The binder, an antibody Fv, covers a face of a STAS domain-containing protein from Nitrobacteraceae. This surface consists of a helix with exposed hydrophobic and acidic side chains, the turn at its end, and a largely polar loop near the N-terminus.

Target sequence: MVTTSSALNQTPDRLPQLLDIVQAKDLCDSLIFLIAQGPVRLDASDVERMSTPSAQVMLAAGRAADAAGIDFKIVDASEVFRNGLQDLGLRAEFTKWMV

Starting design: VH: QVQLQQSGDDLVKPGASVKLSCKASGYTYDGRSMDWIKQRPGQGLEWIGRILPYNGETYYNEIFKGKATLTVDISSSTAYIQLSSLSSEDSAVYFCARLFILLSLIFYWGQGTSVTVSS VL: DIQMTQSPASLSASVGETVTITCRTSGDIGNKVAWYQQKQGKSPQLLVYNASKLADGVPSRFSGSGSVTQYTLKISSLQPEDFGNYYCQHISPTSVTFGGGTKVEIK

The structures and outcomes described here all come from computer models, and none has been measured. Binder residues carry H: for the heavy chain or L: for the light chain, and target residues have no prefix. Numbering is sequential along each chain. Each candidate is built on and compared with the working design, the best one so far.

## Candidate 1: L:Lys53Arg

L:Lys53, in CDR-L2, forms a hydrogen bond with Gln17 in the target's N-terminal loop. In the model, the L:Lys53Arg variant looks like neither a better nor a worse binder than the starting design. Arginine keeps the positive charge but only brushes Gln17, and the lost hydrogen bond seems to cost little. The change is set aside.

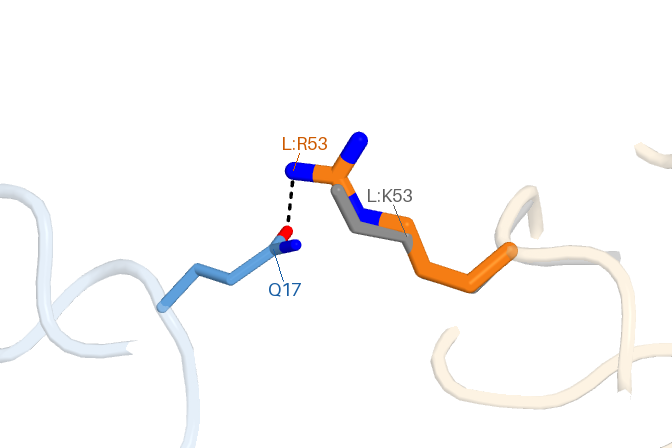
L:Lys53Arg is shown beside Gln17, with the old side chain in gray, the new one in orange and the target in blue. Throughout, dashed lines are the polar contacts of just the one model drawn; some don't hold up in repeat predictions, and the text doesn't count them.

## Candidate 2: H:Asn55Gly

H:Asn55, in CDR-H2, grazes Ala36 near the end of the helix. When introduced into this binder, H:Asn55Gly has no appreciable effect on predicted binding. Glycine makes no lasting contact, and the pose shifts. L:Lys32 gains a hydrogen bond to Gln23 and L:Lys53 a salt bridge to Asp46, while H:Tyr54 leaves Gly38 and Ile70. These gains and losses may cancel, and asparagine stays.

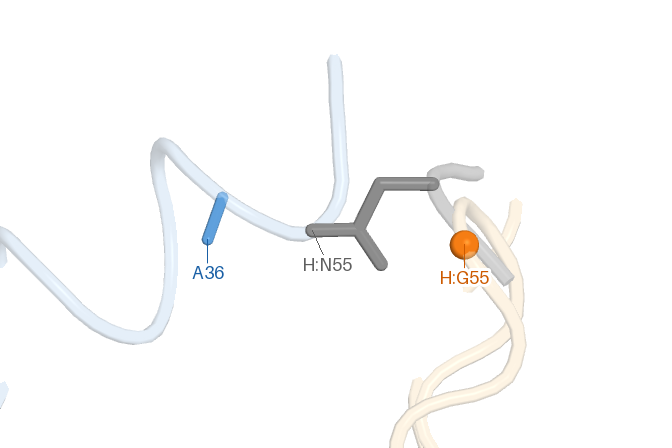
H:Asn55Gly is shown next to Ala36.

## Candidate 3: H:Phe100Asn

H:Phe100, in CDR-H3, has only a glancing contact with Asp13. According to the prediction, H:Phe100Asn makes the binder better at holding the target. Asparagine sits lightly against Asp13 and Arg14, while H:Leu102 loses its contact with Arg14. A small polar side chain may suit this charged loop better than an aromatic ring, though such faint contacts do not establish the cause. The change enters the working design.

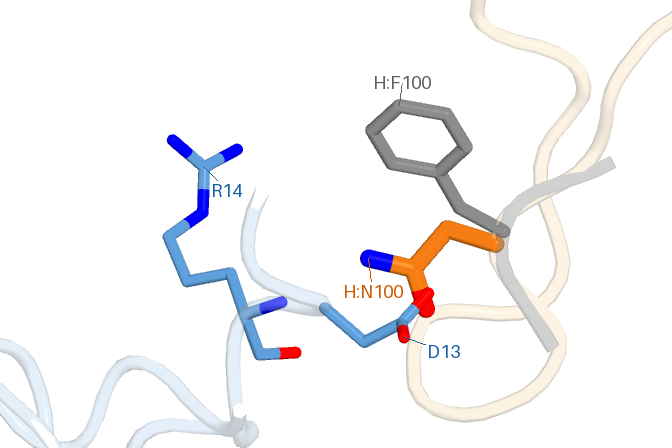
H:Phe100Asn is shown with Asp13 and Arg14.

## Candidate 4: L:Gly30Tyr

L:Gly30, in CDR-L1, lies just within reach of Gln23. In the computational screen, L:Gly30Tyr is predicted to leave binding unchanged. The ring only skims Val22 and Gln23, so it probably buries too little surface to matter. Glycine is retained.

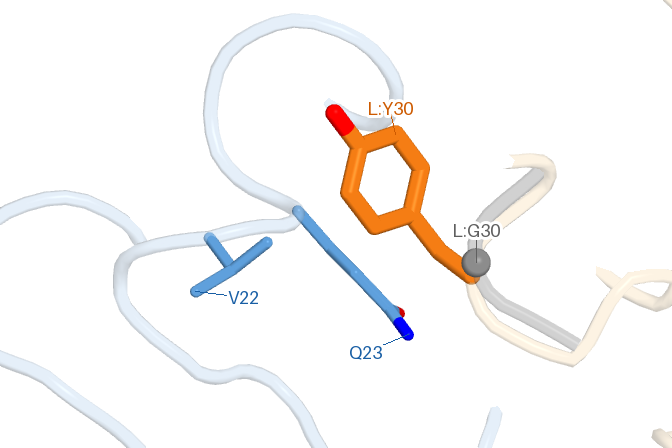
L:Gly30Tyr is shown near Val22 and Gln23.

## Candidate 5: H:Ile101Thr

H:Ile101, in CDR-H3, rests against Phe33 and Leu34 on the helix. With H:Ile101Thr in place, predicted binding is far weaker than for the working design. The model cannot place the binder reliably, so there are no new contacts to interpret. Threonine is branched like isoleucine but smaller and polar, which suggests that this greasy patch needs a hydrocarbon partner. Isoleucine stays.

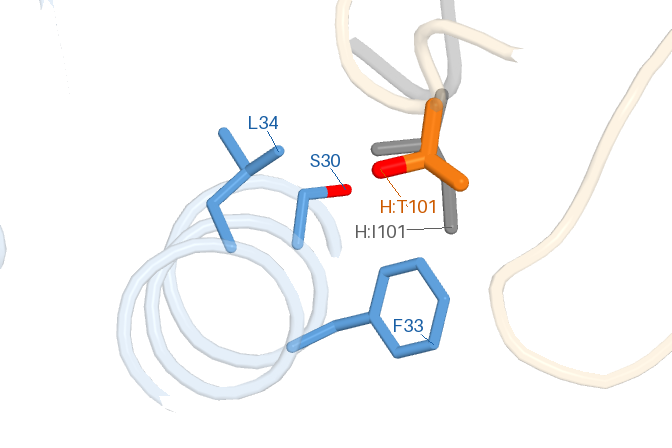
H:Ile101Thr is shown with Ser30, Phe33 and Leu34.

## Candidate 6: L:Lys53Arg

This change returns in a design that now carries H:Asn100, where L:Lys53 forms a salt bridge with Asp46. The L:Lys53Arg variant's predicted affinity for the target increases. Arginine lies against Gln17, and elsewhere H:Asp30 gains a hydrogen bond to Thr11. Since the same change is neutral in the starting design, its value appears to depend on context, perhaps on how the binder sits once H:Asn100 is present. It is carried forward.

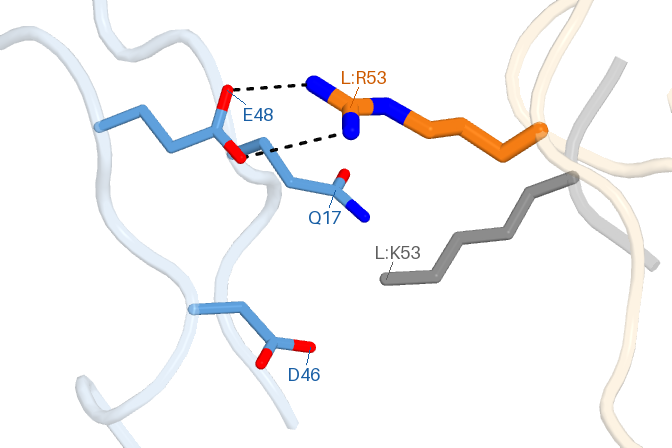
L:Lys53Arg is shown among Gln17, Asp46 and Glu48.

## Candidate 7: L:Gly30Tyr

Tyrosine is tried again at L:Gly30, which still has only a faint contact with Gln23. The L:Gly30Tyr variant is modelled as binding about as well as the working design. This time the tyrosine settles against Val22 and forms a backbone hydrogen bond with Gln23. Even these closer contacts bring no advantage, suggesting that this edge of the site contributes little. The change is not kept.

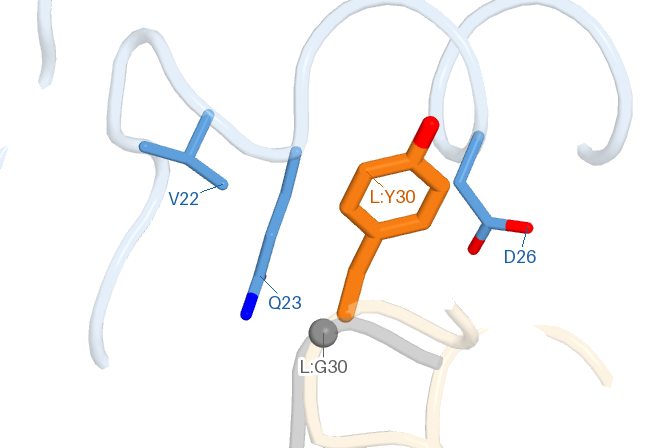
L:Gly30Tyr is shown with Val22, Gln23 and Asp26.

## Candidate 8: H:Leu52Trp/H:Leu102Glu

H:Leu52, in CDR-H2, sits against Phe33 and Gln37, while H:Leu102, in CDR-H3, contacts Asp13 and Leu34. When introduced together, H:Leu52Trp/H:Leu102Glu severely impairs predicted binding. No dependable pose emerges. Tryptophan may be too bulky for its place against the helix, and glutamate would put a negative charge beside both an acid and a leucine. Either change or both could be responsible, and the two leucines stay.

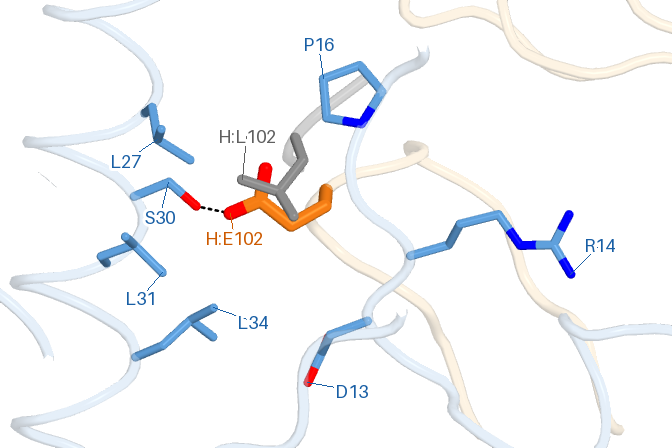
H:Leu102Glu is shown with surrounding target residues, including Asp13, Arg14 and Leu34.

## Candidate 9: H:Tyr59Phe

H:Tyr59, in CDR-H2, leans on Phe33. According to the prediction, H:Tyr59Phe makes the binder no better or worse at holding the target. The phenylalanine has no persistent target contact, and H:Asn55 loses a hydrogen bond to the Ala36 backbone, while H:Ile101 gains contact with Ser30. The hydroxyl seems dispensable, perhaps because other residues also cover Phe33. The working design keeps tyrosine.

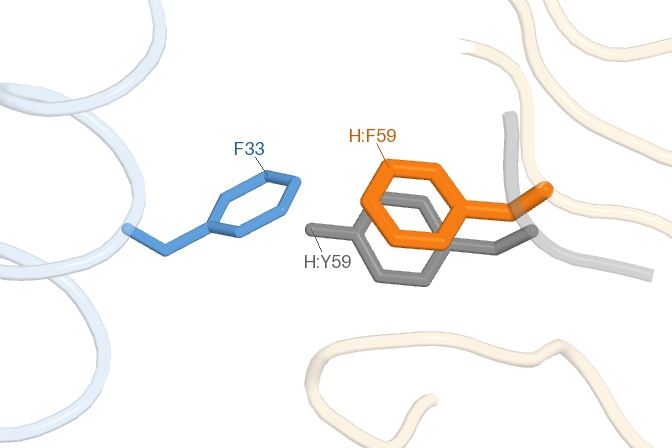
H:Tyr59Phe is shown beside Phe33.

## Candidate 10: H:Tyr54Lys

H:Tyr54, in CDR-H2, hydrogen bonds to Ser5 and covers Gln37, Gly38 and Pro39 at the end of the helix. In the screen, H:Tyr54Lys is predicted to weaken binding. Lysine only grazes Ala36, Gln37, Gly38 and Ile70, and the pose shifts. L:Lys32 gains a salt bridge to Asp26, but H:Asp30 loses its hydrogen bonds to Gln10 and the Thr11 backbone. A broad ring probably fits this turn better than a flexible charged chain, and may help hold CDR-H1 in position. The change is dropped.

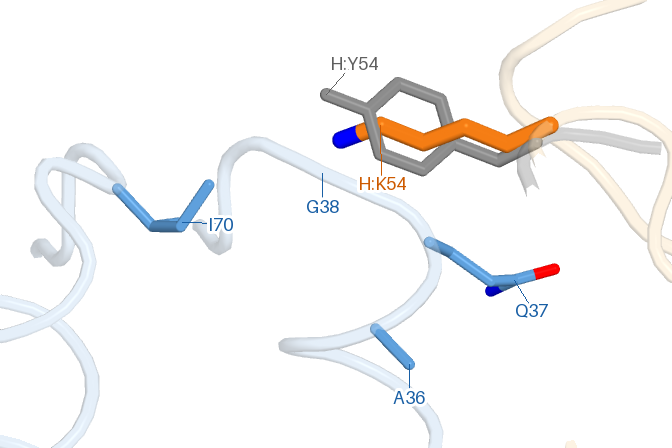
H:Tyr54Lys is shown with Ala36, Gln37, Gly38 and Ile70, the old binder laid onto the new pose.

## Candidate 11: H:Arg50Lys/H:Leu103Ser

H:Arg50, in CDR-H2, is in light contact with Phe33, and H:Leu103, in CDR-H3, lies against Arg14 and Pro16. With H:Arg50Lys/H:Leu103Ser in place, modelled binding is weaker than for the working design. Lysine presses against Phe33, and serine hydrogen bonds to the Arg14 backbone but does not reach Pro16. The pose shifts, adding contacts with Val22, Ser30 and Ala36 while pulling H:Asp30 off Gln10 and the Thr11 backbone. The losses along the loop may outweigh the gains, though the two changes cannot be judged separately. Neither is kept.

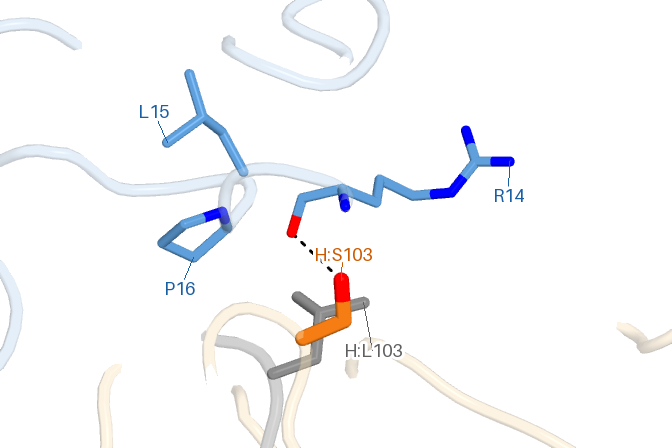
H:Leu103Ser is shown with Arg14, Leu15 and Pro16.

## Candidate 12: H:Leu52Ile/L:Pro93Leu

H:Leu52 contacts Phe33 and Gln37, and L:Pro93, in CDR-L3, contacts Asp29 and Phe33. The H:Leu52Ile/L:Pro93Leu variant's predicted affinity increases greatly. Isoleucine keeps Gln37 but gives up Phe33, while the new leucine spans Asp29, Ser30 and Phe33. The framework residue H:Ile74 also meets Val2. Fuller coverage of the helix by a longer hydrophobic side chain is a plausible reason, but neither change is tested alone, so the credit belongs to the pair. Both join the working design.

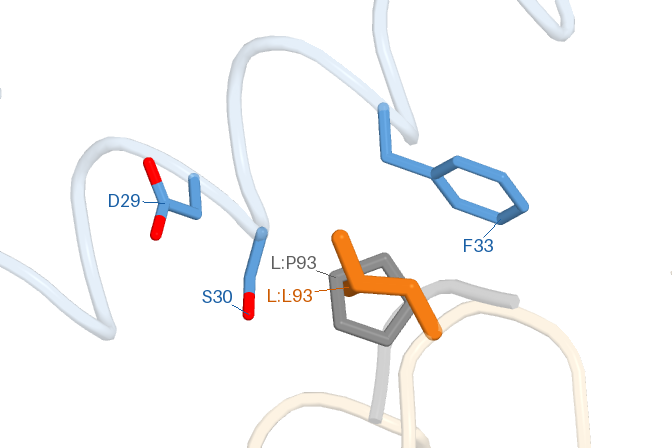
L:Pro93Leu is shown against Asp29, Ser30 and Phe33.

## Candidate 13: H:Gly31Arg

H:Gly31, in CDR-H1, lies loosely against Val2 and Gln10. The H:Gly31Arg variant looks, by computation, like neither a better nor a worse binder. Arginine brushes Thr4, Ser5, Gln10 and Gln37, none of them an acidic partner. H:Ile101 gains Ser30, but H:Arg32 loses its hydrogen bond to the Pro39 backbone and H:Ile74 leaves Val2. The exchange appears to be even, and glycine stays.

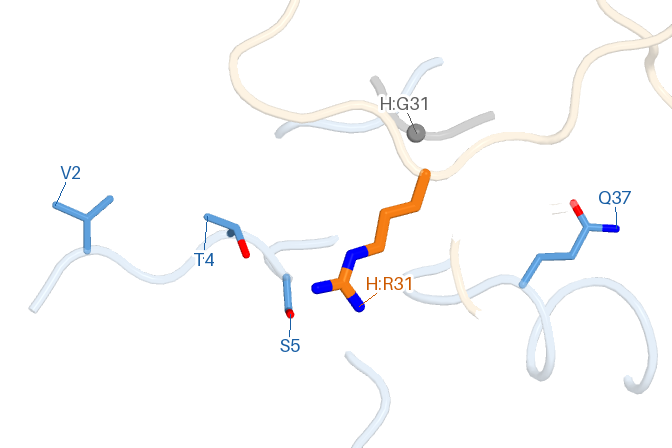
H:Gly31Arg is shown with Val2, Thr4, Ser5 and Gln37.

## Candidate 14: H:Arg32Met

H:Arg32, in CDR-H1, forms a salt bridge with Asp13 and a hydrogen bond with the Pro39 backbone. When introduced into this binder, H:Arg32Met sharply impairs predicted binding. Methionine lies against Gln10 and Thr11 but replaces neither polar interaction, and H:Ile101 loses contact with Leu34. A long side chain is apparently not enough here. The charged guanidinium group probably matters because it engages both the N-terminal loop and the turn after the helix. Arginine is retained.

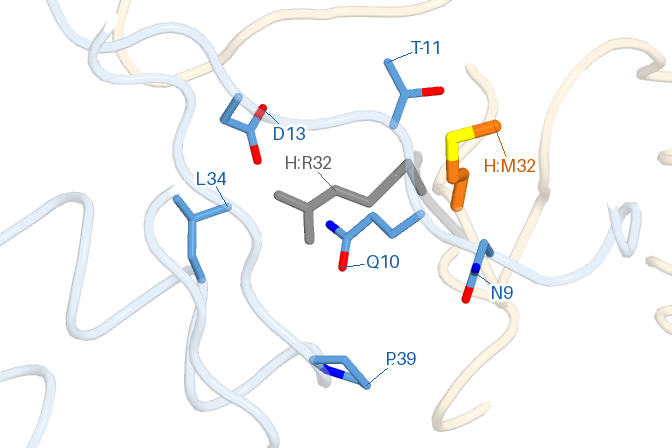
H:Arg32Met is shown among target residues including Gln10, Thr11, Asp13 and Pro39.

## Candidate 15: H:Arg50Leu/H:Leu103Ile

H:Arg50 still just reaches Phe33, and H:Leu103 rests on Arg14 and Pro16. According to the prediction, H:Arg50Leu/H:Leu103Ile makes the binder worse at holding the target. Both new residues keep their predecessors' contacts. Elsewhere the binder gains interactions with Ser30, Phe33 and Gln37, while H:Tyr54 leaves Pro39, L:Lys32 leaves Asp26 and L:Tyr49 loses a hydrogen bond to Gln17. The local contacts do not explain the result, and an indirect effect of either change is possible. The pair is dropped.

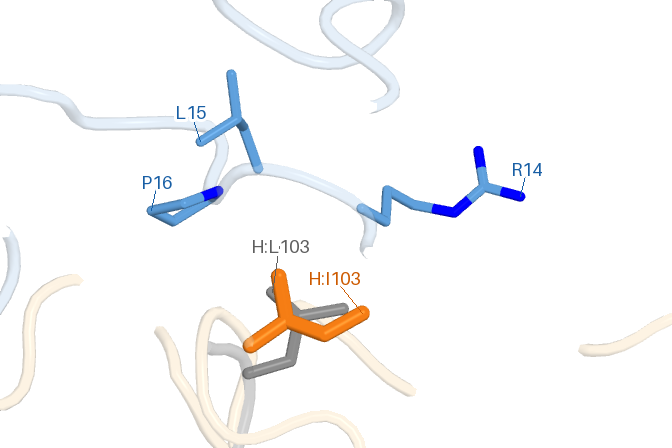
H:Leu103Ile is shown with Arg14, Leu15 and Pro16.

## Candidate 16: H:Tyr27Trp

H:Tyr27, in CDR-H1, makes marginal contact with Thr11. In the screen, H:Tyr27Trp is predicted to leave binding essentially unchanged. Tryptophan finds no stable contact with the target, so the position is probably too peripheral for a larger ring to help. Tyrosine stays.

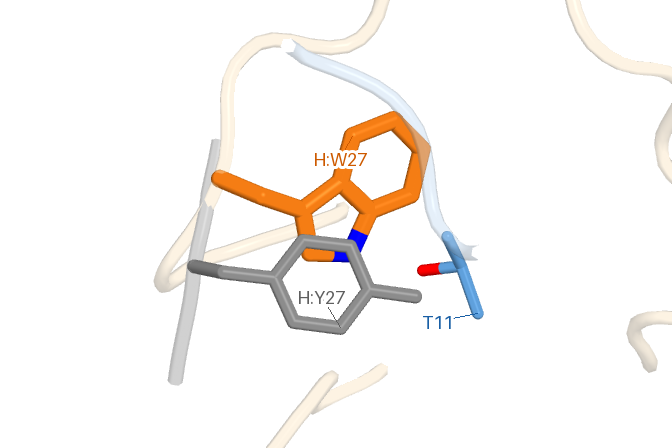
H:Tyr27Trp is shown near Thr11.

## The resulting design

The best design overall is candidate 12, which carries H:Leu52Ile/H:Phe100Asn/L:Lys53Arg/L:Pro93Leu. It is predicted to bind far better than the starting design, and its interface is modelled with confidence.

Final design: VH: QVQLQQSGDDLVKPGASVKLSCKASGYTYDGRSMDWIKQRPGQGLEWIGRIIPYNGETYYNEIFKGKATLTVDISSSTAYIQLSSLSSEDSAVYFCARLNILLSLIFYWGQGTSVTVSS VL: DIQMTQSPASLSASVGETVTITCRTSGDIGNKVAWYQQKQGKSPQLLVYNASRLADGVPSRFSGSGSVTQYTLKISSLQPEDFGNYYCQHISLTSVTFGGGTKVEIK

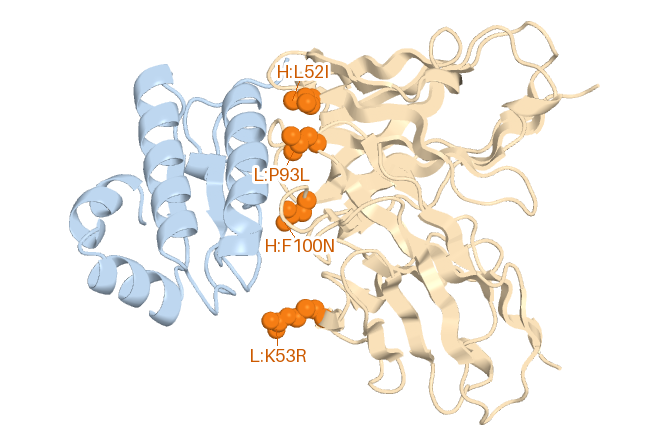
The whole final complex is shown with the target in pale blue, the binder in pale orange and the side chains that differ from the start as orange spheres.

## What the target wants

On the helix, the predictions favor aliphatic side chains around Phe33 and Leu34. H:Ile101 and H:Leu102 cover Leu34, L:Leu93 spans Asp29, Ser30 and Phe33, and H:Ile52 meets Gln37. Of these, only H:Ile101 is tested by a single change. The turn from Gln37 to Pro39 is better served by the ring of H:Tyr54 than by lysine.

Along the N-terminal loop, the models favor well-placed polar groups, above all H:Arg32 paired with Asp13. In the final model, H:Asp30 hydrogen bonds to Gln10 and Thr11, H:Asn100 hydrogen bonds to the Arg14 backbone, and L:Arg53 lies against Gln17 while forming a salt bridge with Glu48. H:Leu103 adds a hydrophobic contact with Pro16.

The predictions argue against removing the charge of H:Arg32, making H:Ile101 smaller and polar, or combining tryptophan at H:52 with glutamate at H:102. H:Arg50 and H:Leu103 are safer left alone, since both joint replacements weaken predicted binding. The larger side chains tried at H:27, H:31 and L:30 bring no predicted gain, so the models favor a close fit on the helix and intact polar anchors over extra bulk at the rim.